Side-chain replacements in a nanobody against a Campylobacter MIP18 family-like protein

The target is the MIP18 family-like domain-containing protein from Campylobacter.

Target sequence: MIDKIYNELSKVVDPEIGFDIVSLGLIYDVKMQGDKAIVTMTFSTKSCPLHELILEWVQNAVQNVAKECEINLVWEPAWDISMAKEEVRNQLR

Starting nanobody, numbered sequentially along the chain: QLQLVESGGGLVQAGGSMRLSCAASRNISDNFVGWHRQAPGKQRELVAKIYRDETDEADSVKGRFTISRDNTKNTVYLQMNSLKVEDTAVYYCAALEMSEPIMYWGQGTQVTVSS

The predicted pose of the binder on its target:
């Protein structure tokens, strides 16, 4: 279940960096409570005008696998590029 | 499918100006569009973005670069003024497909600022 959720989340792109939100390390945790997936996540910047659209895409992606989705948007710990997967950091350098 | 083609790059002296164009194969008036740049050995960075009526430019270029668009021509522009040698990079146009999470990228245009 959780592995399938991460696979669906990897289809969602951060438009300001141009990589998926899973590879960027923006997904901090995914847990199941019954039929509900709880996704704890953040954004790369607070100033992106597309936060609401991206959250909608996250919810839609999770609901391809889970019946319900709750998003826990957090700003701590603050995200930085060191949280991204090595292959993403290599392509960005 | 959305195709993006950058143009307008080239060689310019420091202090000069240049305008880049990003021509889209269809209407992009509702799309999030960004200009990115990548210098050799450096990370690719977003330098300007436009979404509907909202524009923003990165702190490193604010006051010097301005993003705009002409919806009648399906074109997004990057006006670059007061160019510095450190602005030398390949500049890419990217657009977000608003109905699904897909990014489209142009092939890039080289900007070289000589001192």
């Amino acid at each position: 279940m959780i592995d399938k959720i991460y696979n669906e989340l990897s289809k969602v792109v951060d438009p300001e960096i141009g990589f998926d939100i899973v590879s960027l390390g923006l997904i901090y945790d995914v847990k199941m409570q019954g039929d509900k997936a709880i996704v704890t996540m953040t954004f790369s910047t607070k100033s992106c005008p597309l936060h609401e659209l991206i959250l909608e895409w996250v919810q839609n992606a999770v609901q391809n696998v889970a019946k319900e989705c709750e998003i826990n948007l957090v700003w701590e710990p603050a995200w930085d590029i060191s949280m991204a997967k090595e292959e993403v950091r290599n392509q960005l350098r | 499918q959305l195709q993006l083609v950058e143009s307008g790059g080239g060689l310019v002296q420091a202090g000069g100006s240049m305008r880049l164009s990003c021509a889209a194969s269809r209407n992009i008036s509702d799309n999030f569009v960004g200009w990115h740049r990548q210098a050799p050995g450096k990370q690719r960075e977003l330098v300007a973005k436009i979404y509907r009526d909202e524009t923003d430019e990165a702190d490193s270029v604010k006051g010097r670069f301005t993003i705009s668009r002409d919806n009648t021509k399906n074109t997004v522009y990057l006006q670059m003024n007061s160019l510095k040698v450190e602005d030398t990079a390949v500049y890419y146009c990217a657009a977000l497909e608003m109905s699904e999470p897909i990014m489209y990228w142009g092939q890039g245009t080289q900007v070289t600022v000589s001192s």

Every structure and every change in binding described here is a prediction, not a measurement.

Trial 1 makes the replacements Y51I/E54V in the starting nanobody, the initial baseline, and is predicted to weaken binding greatly. In the binder's CDR2 loop, Y51 lies against target P49 and L50, while E54 only grazes P49. The variant cannot be placed reliably on the target, perhaps because isoleucine cannot cover the surface that the ring does. Neither replacement is kept.

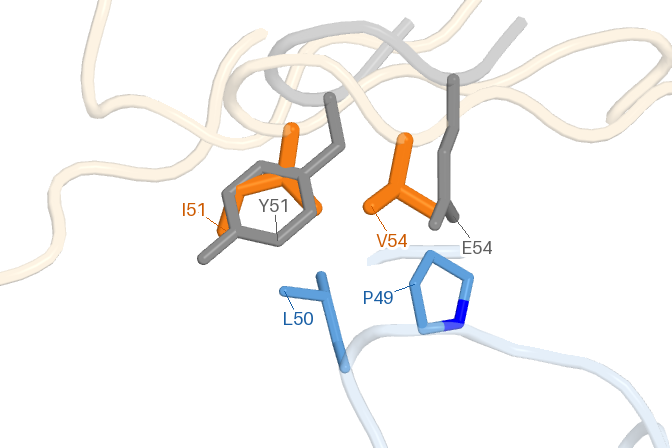
Y51I/E54V beside target P49 and L50, with old side chains in gray, new ones in orange and target residues in blue. The close-ups each come from a single predicted structure, whose polar contacts are dashed; the text goes by what most predictions agree on, which may be fewer bonds.

Trial 2, L96F/M103W, comes out far behind in the prediction. In the baseline's CDR3 loop, L96 touches target P15 and W57, and M103 touches target V13 and P15. Two larger rings may crowd this shared patch, although no dependable model of the complex emerges to show it. The baseline stands.

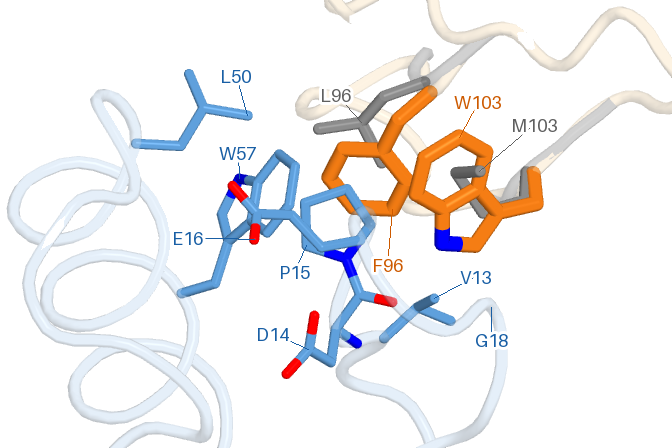
L96F/M103W laid onto the baseline's pose, near target V13, P15 and W57.

Trial 3 combines L96F/M98L in CDR3 and is predicted to strengthen binding. F96 retains target P15 and W57 and adds V13, while L98 retains target L53 and adds W57. Fuller coverage of this nonpolar surface plausibly outweighs the loss of framework hydrogen bonds from binder Q43 and R44 to the target backbone. The pair enters the baseline.

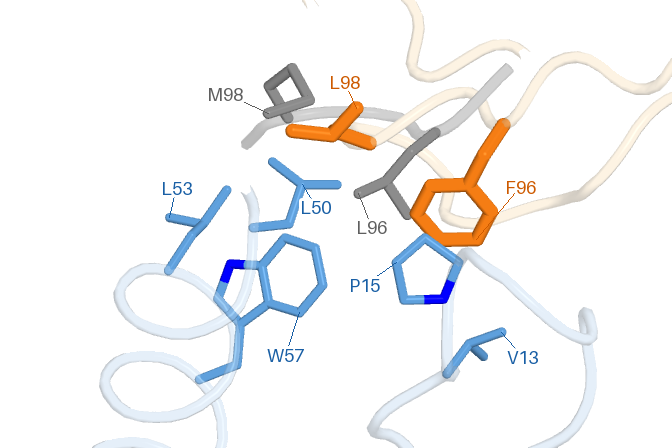
L96F/M98L among target V13, P15, L53 and W57.

In trial 4, F96V/P101L is strongly disfavored by the calculation. Binder F96 spans target V13, P15 and W57, and P101, also in CDR3, meets V13. The variant has no reliable placement. Valine may be too short to fill the ring's space, and removing proline may also alter the loop. Both replacements are dropped.

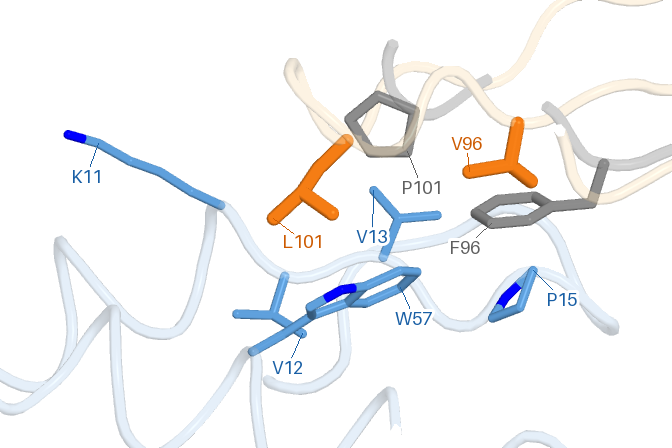
F96V/P101L with target V13, P15 and W57 nearby.

Trial 5, N31F/E57Y, is far inferior by the score and is set aside. Neither N31 in the binder's CDR1 nor E57 in its CDR2 touches the target consistently, yet the variant loses any well-defined binding geometry. The contacts do not explain this result.

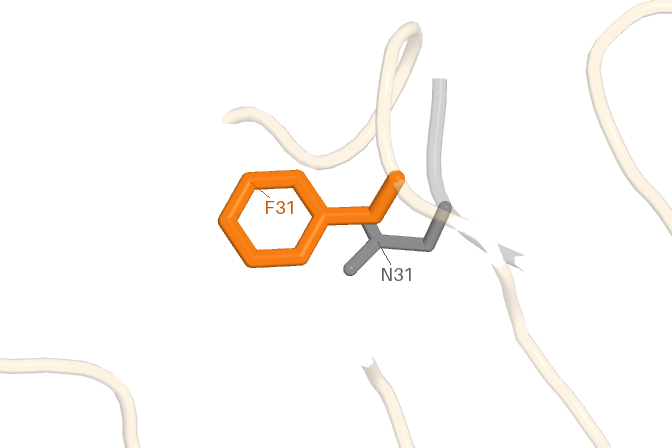
N31F, with no target residue close enough to be drawn.

Trial 6 introduces K49N/L98F and comes out behind in the prediction. K49, in the binder's CDR2, forms a salt bridge with target E16 and hydrogen bonds to T45 and the backbone of S47. The shorter, neutral asparagine merely brushes E16 and P49. Binder F98 trades target L53 for L50 and stays on W57, which binder F96 now leaves. The lost polar network is a likely cost, though it is not tested alone. The baseline is unchanged.

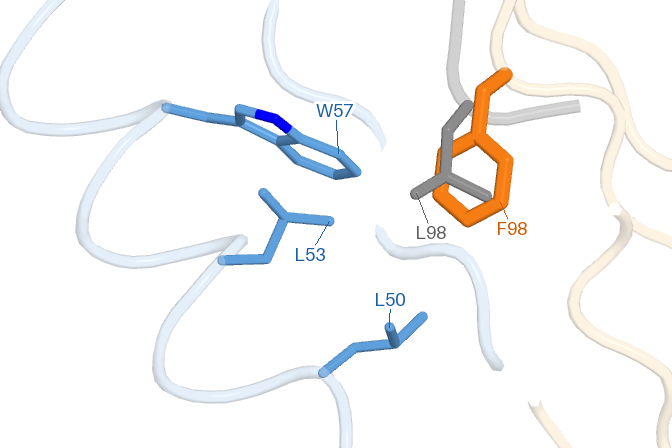
L98F beside target L50, L53 and W57.

With F32L/P101Q, trial 7 is predicted to strengthen binding greatly. In CDR1, the smaller L32 gives up target P15 and C48 but holds E16, P49 and L50. Where proline only touches target V13, Q101 also hydrogen bonds to its backbone and reaches W57. Elsewhere, binder K49 gains contact with target S47, and binder L98 with target L50. The new hydrogen bond and an easier fit around leucine may both contribute, and both replacements are carried forward.

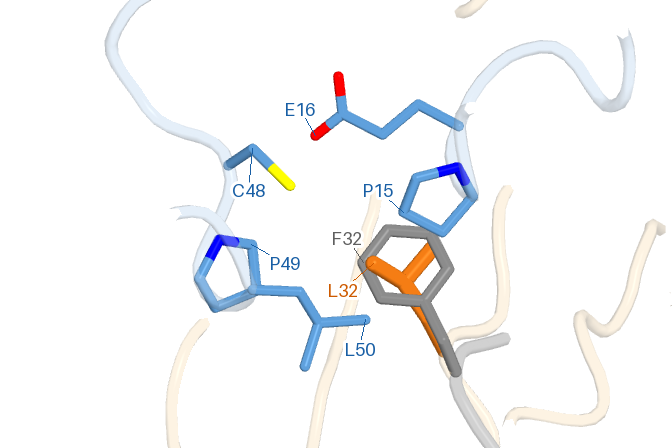
F32L among target P15, E16, C48, P49 and L50.

Trial 8, L98I/Q101P, is disfavored by the calculation. Isoleucine meets the same target residues as leucine, namely L50, L53 and W57. Restoring proline removes the hydrogen bond to target V13 and that position's contact with W57, which makes it the likelier source of the setback. The baseline stays as it is.

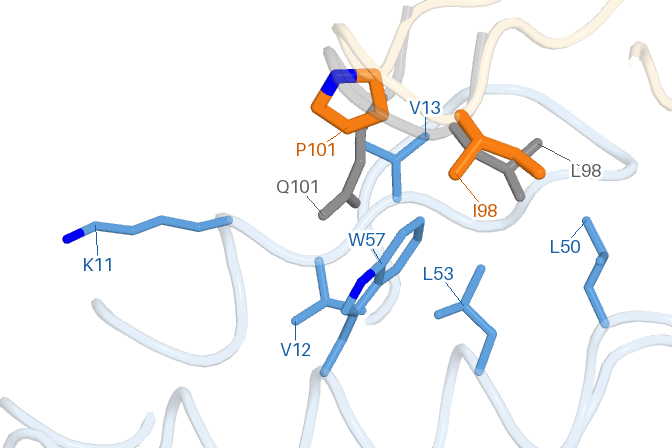
L98I/Q101P with target V13, L50, L53 and W57.

Trial 9 tests K49Q/L98R, which falls far behind in the prediction. Binder Q49 still hydrogen bonds to target E16, but the salt bridge and the bonds to T45 and S47 disappear. Binder R98 loses target W57 and brings a charge alongside the nonpolar L50 and L53. Either change could be costly, and neither is kept.

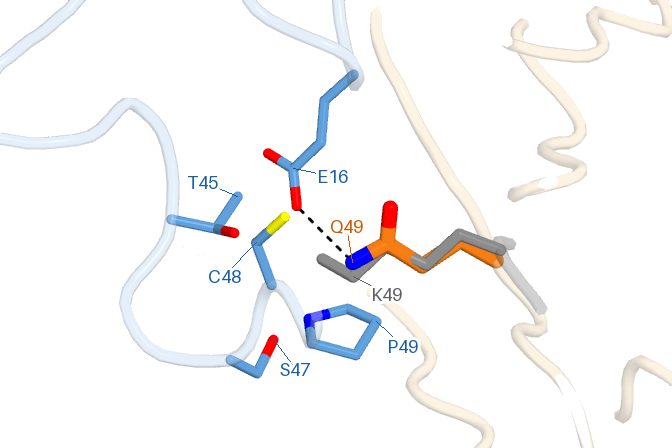
K49Q near target E16, T45 and S47.

In trial 10, Y51D/D56A is predicted to weaken binding sharply. The replacements remove the binder ring that covers target P49 and L50, along with the CDR2 carboxylate that hydrogen bonds to target S47. No trustworthy arrangement is found for the variant. Aspartate seems a poor partner for proline and leucine, but its effect cannot be separated from that of D56A. The baseline holds.

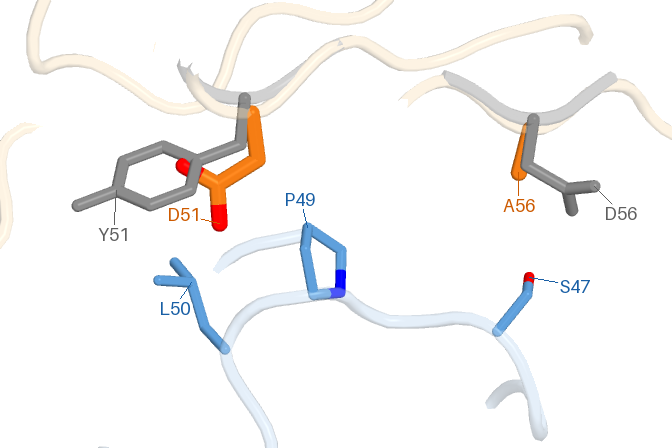
Y51D/D56A laid onto the baseline's pose, beside target S47, P49 and L50.

Trial 11, L32I/E54D, is much inferior by the score. Binder I32 keeps target L50 but exchanges E16 and P49 for P15, while D54 touches P49 as the glutamate does. Binder K49 also loses its hydrogen bond to target T45, and binder L98 leaves L50. Isoleucine branches closer to the backbone than leucine and may disturb the surrounding fit, though the shorter acid could share the blame. The pair is discarded.

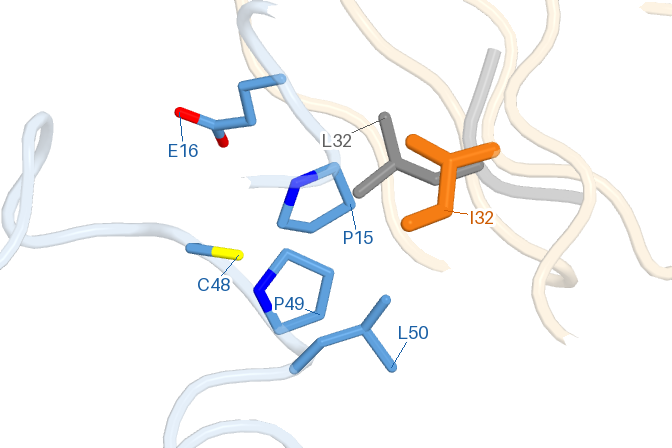
L32I among target P15, E16, P49 and L50.

Trial 12 makes L32M/L98W, and the calculation heavily disfavors it. The two binder leucines share target L50, with L32 also on E16 and P49 and L98 on L53 and W57. The variant's position is too uncertain for contacts to be assigned. Tryptophan may be too bulky here, or flexible methionine may fit less snugly. The baseline keeps both leucines.

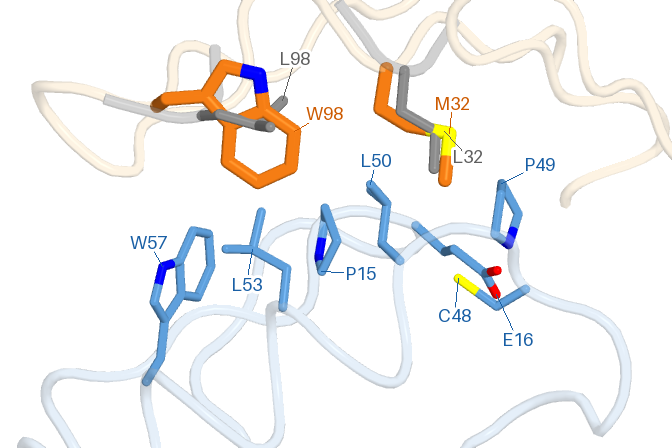
L32M/L98W near target E16, P49, L50, L53 and W57.

Trial 13, N31D/L98I, comes out ahead in the prediction. Binder residue 31 has no persistent target contact before or after, and I98 keeps target L50 and W57 while losing L53, so the contacts do not account for the gain. The added charge might act at a distance or influence the shape of CDR1. Since L98I also appears in the disfavored pair of trial 8, its own effect remains uncertain. Both replacements join the baseline.

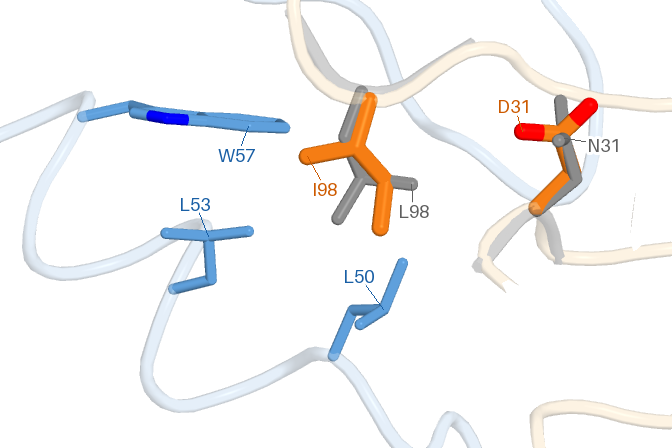
N31D/L98I with target L50, L53 and W57.

In trial 14, Y51R/F96D is predicted to weaken binding severely. Binder Y51 covers target P49 and L50, and binder F96 covers target V13, P15 and W57. With both rings exchanged for charged groups, no credible complex is obtained, probably because burying charges against nonpolar surfaces strips them of water without supplying a partner. The baseline is retained.

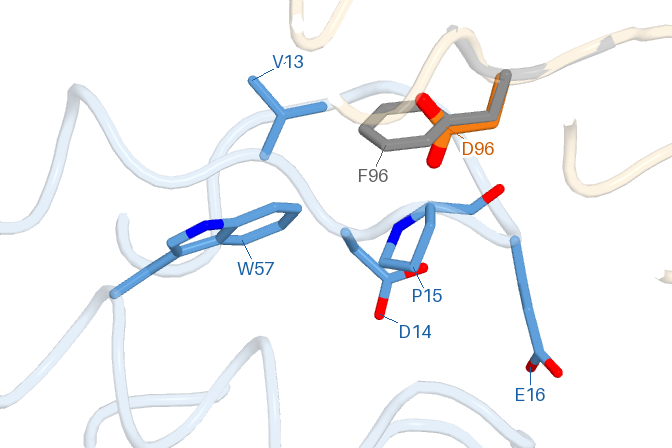
F96D laid onto the baseline's pose, near target V13, P15 and W57.

Trial 15, Y51Q/I98T, trails far behind in the prediction and is not adopted. In the baseline, Y51 rests on target P49 and L50, and I98 on target L50 and W57. The variant cannot be positioned with confidence, which suggests that even uncharged polar side chains serve this surface poorly, at least as a pair.

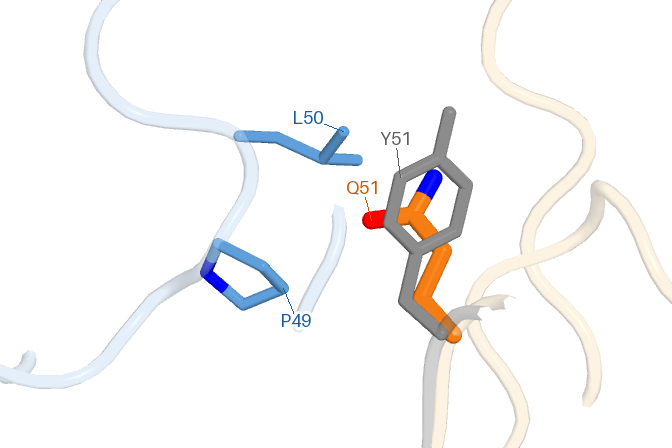
Y51Q laid onto the baseline's pose, beside target P49 and L50.

Trial 16 introduces E54F/Q101M and comes out about level in the prediction. Binder F54 lies against target S47 and P49, where glutamate only skims P49. Binder M101 keeps target V13 and W57 but forfeits the backbone hydrogen bond. Added contact may offset the lost bond, or neither change may matter much. The baseline remains.

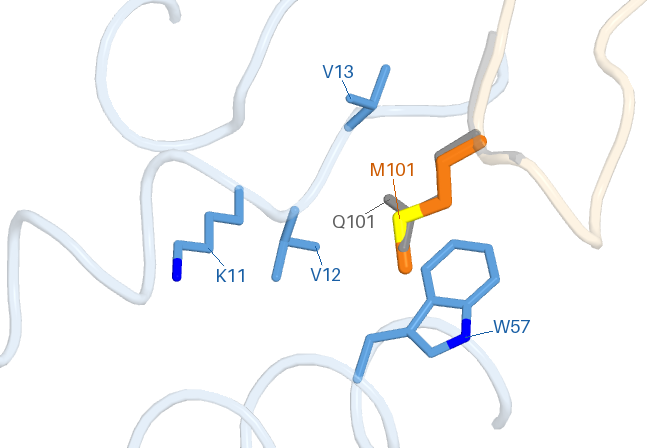
Q101M beside target K11, V12, V13 and W57.

The best design is that of trial 13, which differs from the start by N31D/F32L/L96F/M98I/P101Q. It is predicted to bind far better than the starting nanobody, and its interface is modelled with confidence.

Final sequence: QLQLVESGGGLVQAGGSMRLSCAASRNISDDLVGWHRQAPGKQRELVAKIYRDETDEADSVKGRFTISRDNTKNTVYLQMNSLKVEDTAVYYCAAFEISEQIMYWGQGTQVTVSS

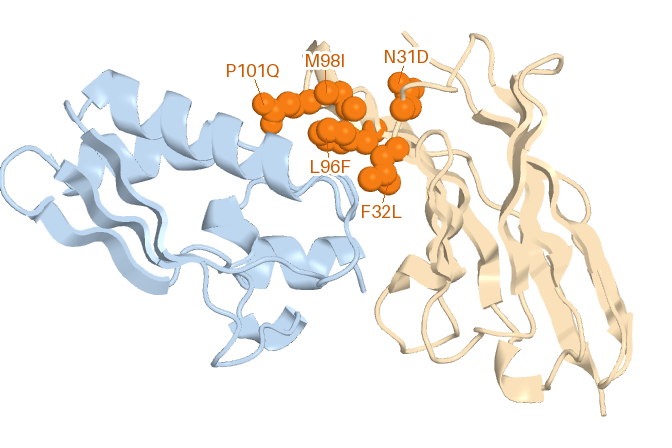
The whole final complex, with the target in pale blue, the binder in pale orange and side chains that differ from the start as orange spheres.

Against this target, the predictions favor a binder that covers two neighboring nonpolar patches. Binder F96 supplies a ring for target V13, P15 and W57, while binder Y51 and L32 cover target P49 and L50. Leucine or isoleucine at binder position 98 links the patches. Because the replacements come in pairs, these preferences are inferences about individual positions.

The favored polar contacts center on binder K49, whose long, positive side chain reaches target E16, T45 and S47, supported by binder D56 at S47. Glutamine at binder position 101 bonds to the backbone of target V13 and touches W57, although methionine does about as well alongside E54F. Framework residues Q38, Q43 and R44 meet the target at L92 and R93, but their importance is untested.

The calculations disfavor variants that neutralize K49, shrink F96, replace Y51 with a nonaromatic residue, or put polar, charged or aromatic side chains at position 98. Nonpolar character alone appears insufficient: at position 32, designs with leucine come out ahead of those with phenylalanine, isoleucine or methionine, suggesting that shape matters as well.